The binder, a nanobody, covers a patch on a SinR family protein from the Patescibacteria group, where helices and strands meet two loops and the start of the chain. Nothing said here about binding has been measured: structures and outcomes alike are computed predictions.

Target sequence (possibly one domain of the protein): MNTYLVSYDLRKPGKDYAPLHAFLKKYSAYAKPLESLWFVKSPLTAEGVRNEIMTQIDSNDRLFVVNVTKAGAAWTGVDNANSNWIKANM

Starting nanobody: EVQLVESGGGLVQPGGSLRLSCAASGSISSNYAMAWYRQAPGKGRELVAGISNRGFTDYADSVKGRFTISRDNAKNTLYLQMNSLRPEDTAVYYCAFLVGRGYGEPGKEYWGQGTLVTVSS

Folding the sequences together gives this model.
Amino acid sequence: MNTYLVSYDLRKPGKDYAPLHAFLKKYSAYAKPLESLWFVKSPLTAEGVRNEIMTQIDSNDRLFVVNVTKAGAAWTGVDNANSNWIKANM
Amino acid sequence: EVQLVESGGGLVQPGGSLRLSCAASGSISSNYAMAWYRQAPGKGRELVAGISNRGFTDYADSVKGRFTISRDNAKNTLYLQMNSLRPEDTAVYYCAFLVGRGYGEPGKEYWGQGTLVTVSS
């Protein structure tokens, strides 16, 4: 199954986005190395992943999904749990 | 430990139908994703259809409108209904489950042994 980078720009100040976070945590494997950047594993296409996450955001929000399976990555300032996850899934 | 066993493959004429099954043995949490893959001779394994943890489905373009993925939660069984079969659908079909293992864990992928589908006149 593929690893996807998920990035968003949430445009409604004061809105509770806890449902979006709960939705993303329902993926079998996920990481959240940054405030608005997640990695998830899914059997869907990038379009399919975008479509299901779209159900949890408003029309003014921005969402970007990229297939990063076996892509190289580098990072700094990320906690050990997320760092280890990225190493195992990319 | 999860074991996956595919069944339902066989020989069928072009335009025919088959229904594949994938039975999961062992106890799985409710948090998993599932997919069918296929591998034709001399080719890489490709995604055919998937069901996300939230029940969203997706299909490869080559099978849209012809194949339907579904699951039966009571039986822990994944299905692939294949209609309007073509010679290019000839492949070994594999089921796969991605089972969650908690925060900070990569998840666990389980694979079946495969079932052969041959579409030929």

Numbering is sequential along each chain and follows no antibody scheme. Initially, the binder's CDR2 loop lies across target Phe23, Lys26 to Ser28, Leu44, Thr45, Glu52 and Thr55. CDR1 meets target Pro43, while CDR3 reaches from target Met1, Ser28 and Lys41 to Trp85 and Ala88.

## Round 1: S52G

S52G in CDR2 leaves predicted binding about the same, so the starting design remains the current lead. Binder Ser52 rests on target Leu44 and hydrogen-bonds to Glu52, whereas glycine only grazes target Pro43 and Leu44. The serine's hydrogen bond therefore seems dispensable.

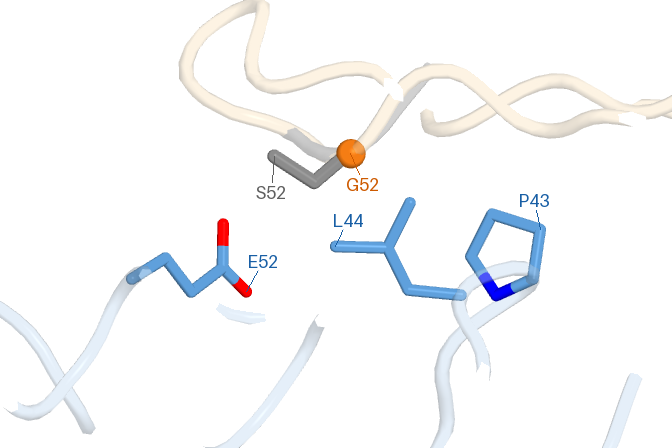
S52G beside target Pro43, Leu44 and Glu52, with the old side chain in gray, the new residue in orange and the target in blue. Throughout, dashed lines are the polar contacts of just the one model drawn; a bond that most other predictions lack is treated as absent in the text.

## Round 2: G50V

With G50V in CDR2, the design is predicted to bind far more weakly. Binder Gly50 sits just within reach of target Pro43 and Leu44, and the valine variant cannot be placed reliably. There may be no room for a branched side chain here.

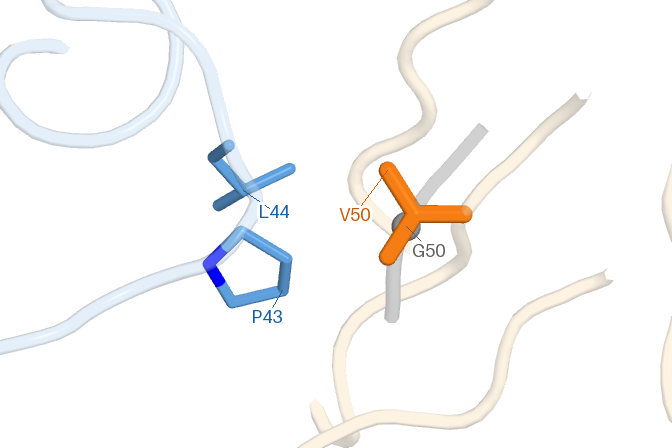
G50V with target Pro43 and Leu44.

## Round 3: F97L + G107D

The CDR3 pair F97L + G107D is predicted to bind more weakly. Binder residue 97 only brushes target Met1 either way. Binder Asp107 gains packing on target Ala29 and Lys41 and a salt bridge to the lysine, but hydrogen bonds elsewhere rearrange, and binder Glu105 loses its backbone bond to target Trp85. Partly burying a charge may cost more than the bridge returns, though the mutations are not separated.

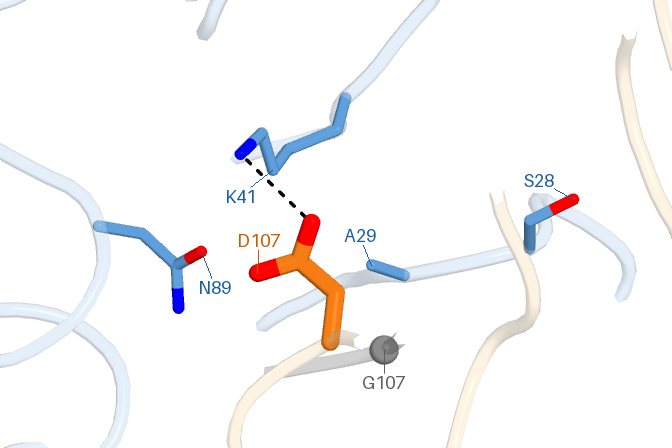
G107D with target Ser28, Ala29, Lys41 and Asn89.

## Round 4: N31Y + D58N

Weaker binding is predicted for N31Y + D58N. Binder Asn31 in CDR1 lightly touches target Lys26 to Ser28, while Asp58 in CDR2 hydrogen-bonds to the backbone and side chain of target Thr45. The variant has no dependable placement. An amide may accept those bonds less well than a carboxylate, but the tyrosine could also be responsible.

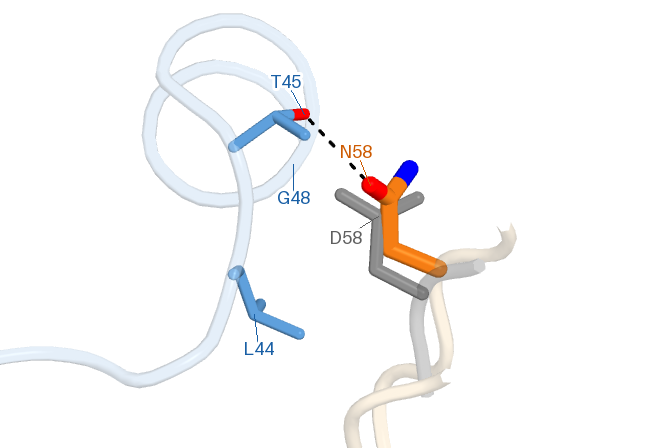
D58N with target Leu44, Thr45 and Gly48.

## Round 5: G107T

The CDR3 variant G107T is predicted to bind more weakly. Where glycine hardly meets the target, threonine contacts target Ala29 and hydrogen-bonds to Asn89, but binder Glu109 loses its bond to the backbone of target Met1. A polar side chain may suit this spot poorly.

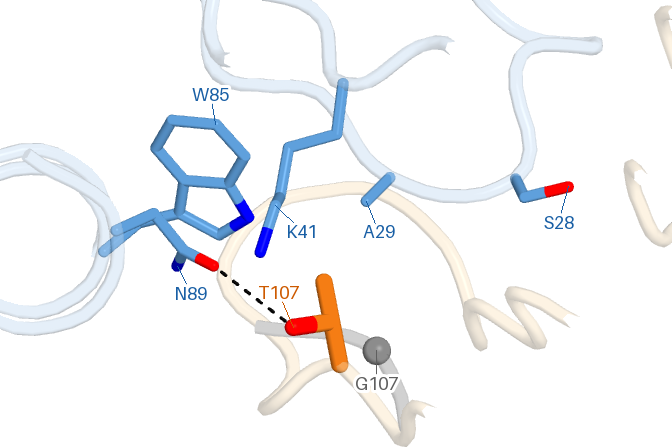
G107T with target Ala29, Lys41, Trp85 and Asn89.

## Round 6: S52L + P106Y

S52L + P106Y weakens predicted binding. Binder Leu52 lies against target Pro43 and Leu44 but cannot hydrogen-bond to Glu52. In CDR3, Tyr106 keeps proline's contact with target Ala88 and adds Trp85. Meanwhile, binder Asn53 and Leu98 lose their hydrogen bonds to target Ser28, suggesting that bulk at one site or both disturbs the fit.

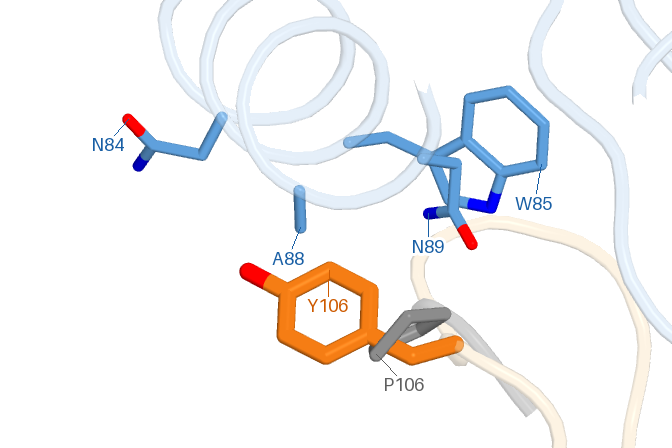
P106Y with target Asn84, Trp85, Ala88 and Asn89.

## Round 7: V99I

Predicted binding is essentially unchanged by V99I in CDR3, and the mutation is not kept. Valine and isoleucine both only skim target Ser28, so the extra carbon has little to engage. A new contact between binder Ala33 and target Met1 brings no evident benefit.

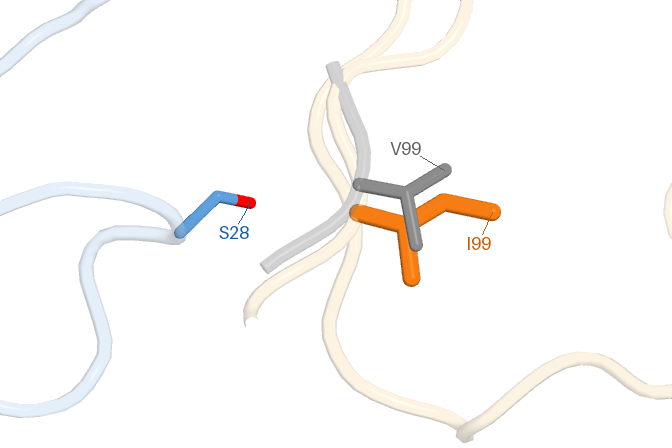
V99I with target Ser28.

## Round 8: F56Y + D58Y

Carrying F56Y + D58Y in CDR2, the nanobody is predicted to bind more weakly. Binder residue 56 stays on target Glu52 but exchanges Thr55 for Leu44. Binder Tyr58 still lies against target Leu44 and Thr45, without aspartate's hydrogen bonds. Their loss is a plausible cause, although neither mutation is isolated.

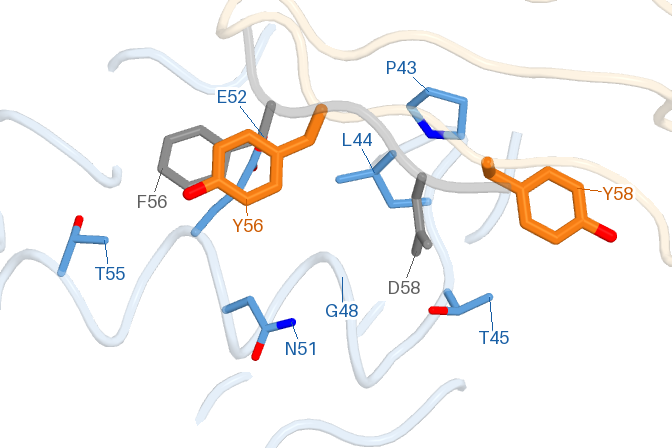
F56Y + D58Y with target Leu44, Thr45, Glu52 and Thr55.

## Round 9: A33R + S52Y

A33R + S52Y brings a large drop in predicted binding. Binder Ala33 in CDR1 and Ser52 in CDR2 fit against target Pro43 and Leu44, respectively, and the variant finds no convincing position. Either of the much larger side chains could crowd this target loop.

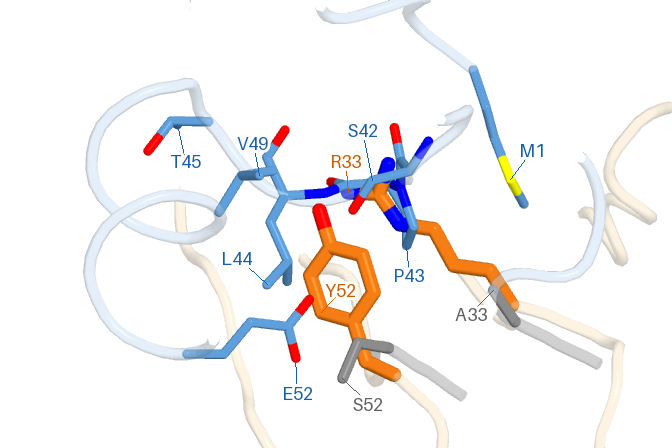
A33R + S52Y laid onto the earlier design's pose, with target Met1, Pro43, Leu44 and Glu52.

## Round 10: G50L

The G50L variant is predicted to bind far more weakly. As with valine, replacing this CDR2 glycine beside target Pro43 and Leu44 leaves no trustworthy complex. Its value probably lies in its small size or backbone freedom.

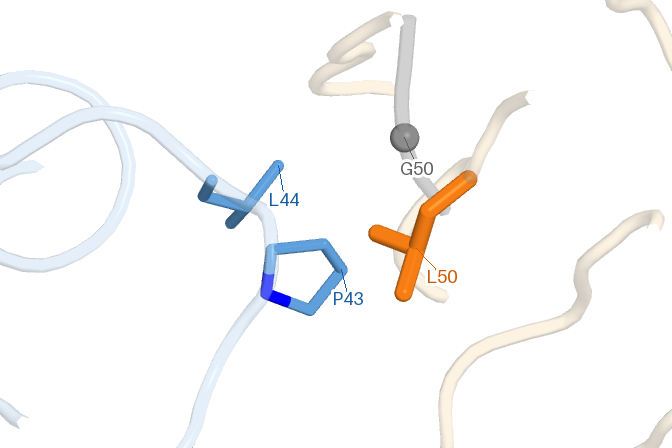
G50L with target Pro43 and Leu44.

## Round 11: L98F

With L98F in CDR3, the design is predicted to bind more tightly and becomes the current lead. Leucine touches target Met1, Ser28 and Lys41. Phenylalanine instead lies against target Met1 and Pro43, retaining the backbone hydrogen bond to Ser28, and binder Ala35 now reaches that proline too. An aromatic ring suits these nonpolar partners, which apparently outweighs binder Glu109 losing its bonds to target Met1 and Lys41.

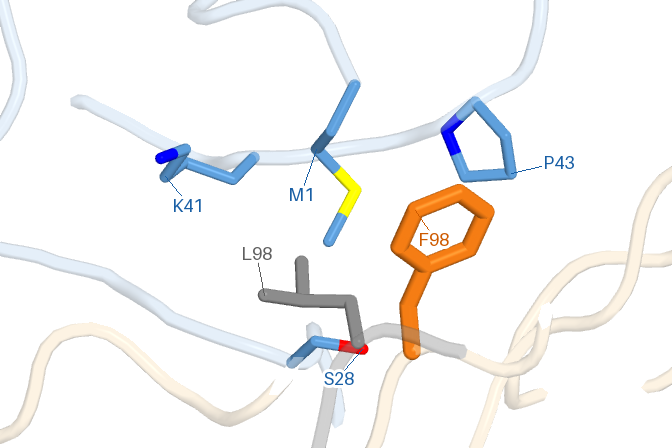
L98F with target Met1, Ser28, Lys41 and Pro43.

## Round 12: D58M

Adding D58M to the new lead makes predicted binding far weaker. Methionine cannot reproduce the CDR2 aspartate's hydrogen bonds to target Thr45, and no reliable arrangement emerges. This single mutation supports reading binder Asp58 as a polar anchor.

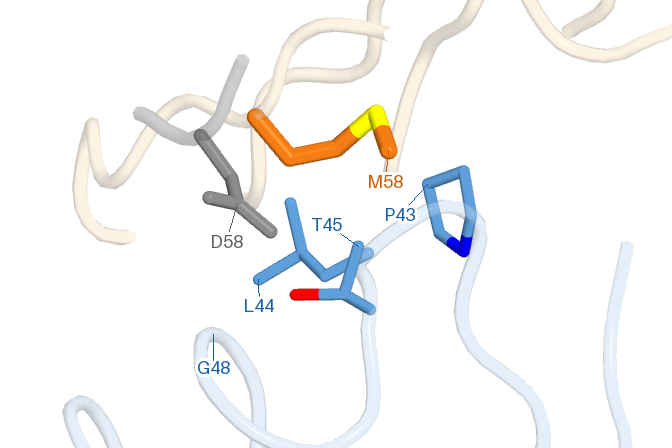
D58M with target Pro43, Leu44, Thr45 and Gly48.

## Round 13: Y103D

Far weaker binding is predicted for Y103D in CDR3. Binder Tyr103 leans on target Tyr30, and the aspartate variant's placement is uncertain. The lost ring need not be the cause, since a negative charge near target Asp79 could itself be unfavorable.

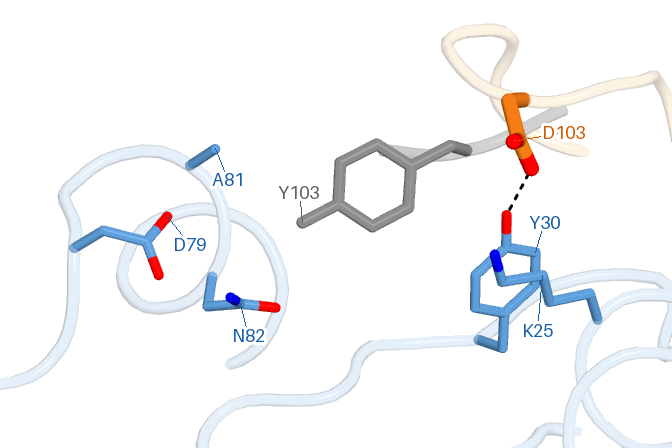
Y103D with target Lys25, Tyr30, Asp79 and Asn82.

## Round 14: I51L

The CDR2 variant I51L is predicted to bind much more weakly. Neither side chain makes much contact with the target. However, binder Ala35 leaves target Pro43 and binder Asn53 stops packing against target Lys26 and Tyr27, even as binder Arg54 gains a salt bridge to target Glu52. The altered branching may act indirectly, by reshaping the loop.

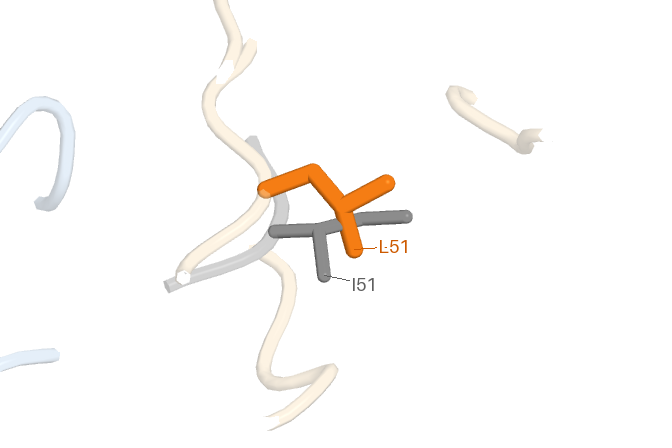
I51L, with no target residue close enough to be drawn.

## Round 15: G107P

G107P in CDR3 yields a design predicted to bind more tightly, and it joins L98F in the current lead. Glycine only grazes target Ser28 and Ala29, while proline settles against them and against target Met1 and Lys41. Its nonpolar ring probably fills a gap and may stiffen the loop. The gain comes despite binder Asp61 approaching the like-charged target Glu47.

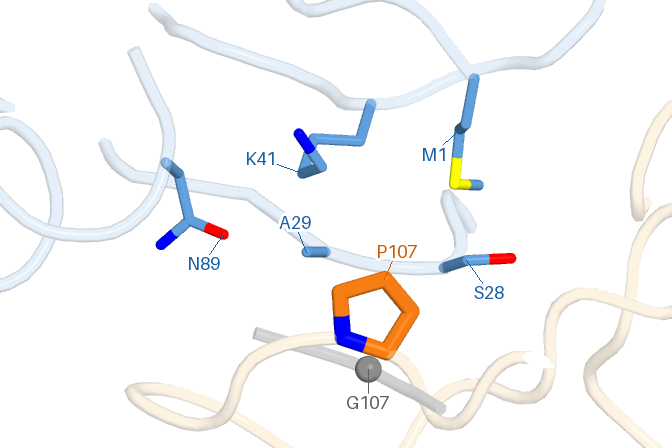
G107P with target Met1, Ser28, Ala29 and Lys41.

## Round 16: F98P

Predicted binding falls steeply with F98P in CDR3. Proline keeps contact with target Met1 but loses Pro43 and the backbone hydrogen bond to Ser28. The binder shifts, and its framework Leu47 leaves target Leu44. Proline has neither the aromatic ring's reach nor a backbone NH, and both may matter.

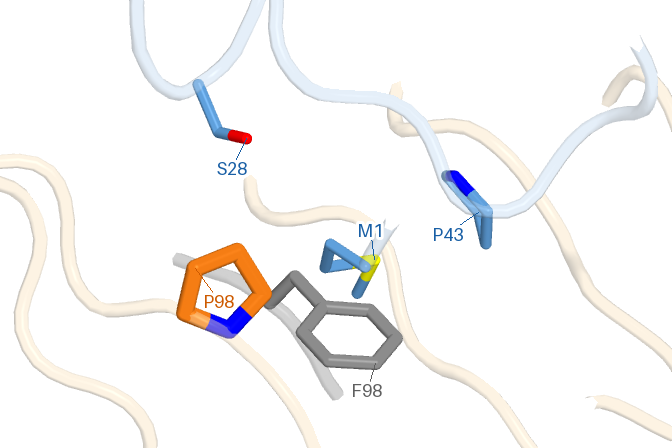
F98P with target Met1, Ser28 and Pro43.

## Round 17: S52M + G100Q

The combination S52M + G100Q is predicted to bind more weakly. Binder Met52 touches target Tyr27, Leu44 and Glu52 without serine's hydrogen bond. In CDR3, Gln100 bonds to the backbone of target Lys25 and Tyr27, which glycine does not. Binder Asn53, however, loses contacts along target Lys26 to Ser28, so the longer side chains may gain their contacts at a neighbor's expense.

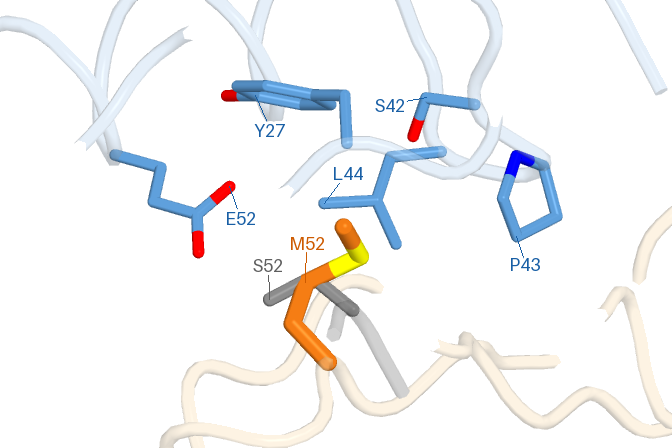
S52M with target Tyr27, Pro43, Leu44 and Glu52.

## Round 18: R54N + Y103N

With R54N + Y103N, the nanobody is predicted to bind more tightly, and both mutations are kept. In CDR2, Asn54 retains arginine's packing against target Phe23 and Lys26, while its hydrogen bond moves from the backbone of target Ala22 to that of Phe23. In CDR3, Asn103 gives up target Tyr30 and Asn82 and finds no lasting partner, but binder Pro106 gains target Ala88 and Asn89. Either mutation could supply the benefit. The tolerance of neutral asparagine suggests that charge is the trouble with Y103D.

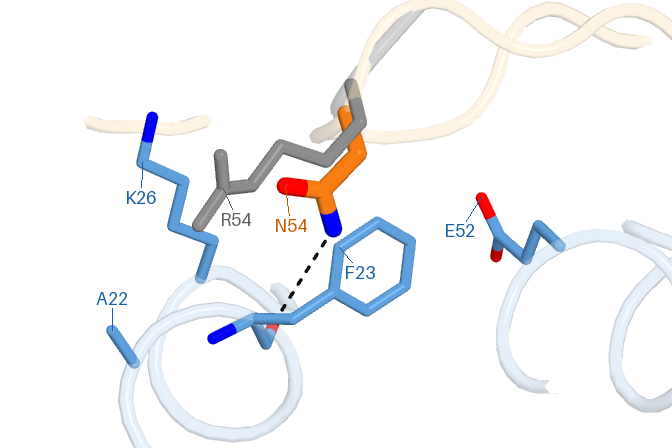
R54N with target Ala22, Phe23, Lys26 and Glu52.

## What the target wants

The best design overall carries R54N + L98F + Y103N + G107P and is predicted to bind far more tightly than the start, with a confidently modelled interface.

Final sequence: EVQLVESGGGLVQPGGSLRLSCAASGSISSNYAMAWYRQAPGKGRELVAGISNNGFTDYADSVKGRFTISRDNAKNTLYLQMNSLRPEDTAVYYCAFFVGRGNGEPPKEYWGQGTLVTVSS

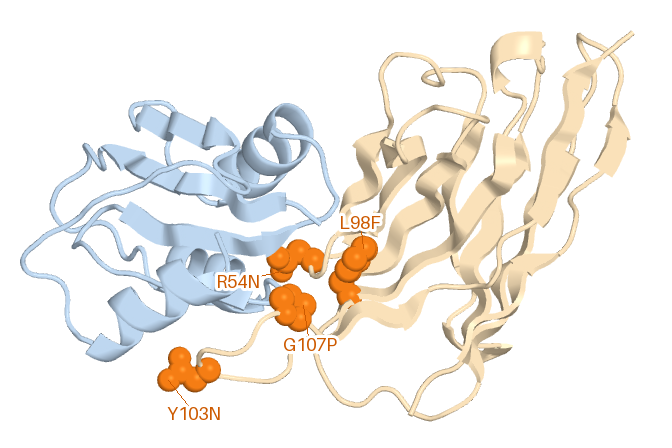
The final complex, with the target pale blue, the binder pale orange and side chains that differ from the start as orange spheres.

The predictions favor nonpolar rings around target Met1: phenylalanine at binder position 98, reaching target Pro43 while its backbone bonds to Ser28, and proline at binder position 107. In CDR2 they favor short polar side chains, with Asp58 bonding to target Thr45 and Asn53 lying along target Lys26 to Ser28. Binder Asn54, on target Phe23, is supported only together with Asn103.

Facing target Pro43 and Leu44, the models prefer glycine at binder position 50 and probably small residues at 33 and 52, with Ile51 retained alongside. They disfavor methionine at binder position 58, proline at 98, aspartate at 103 and the polar side chains tried at 107. Extra contacts, even salt bridges, do not by themselves improve predicted binding.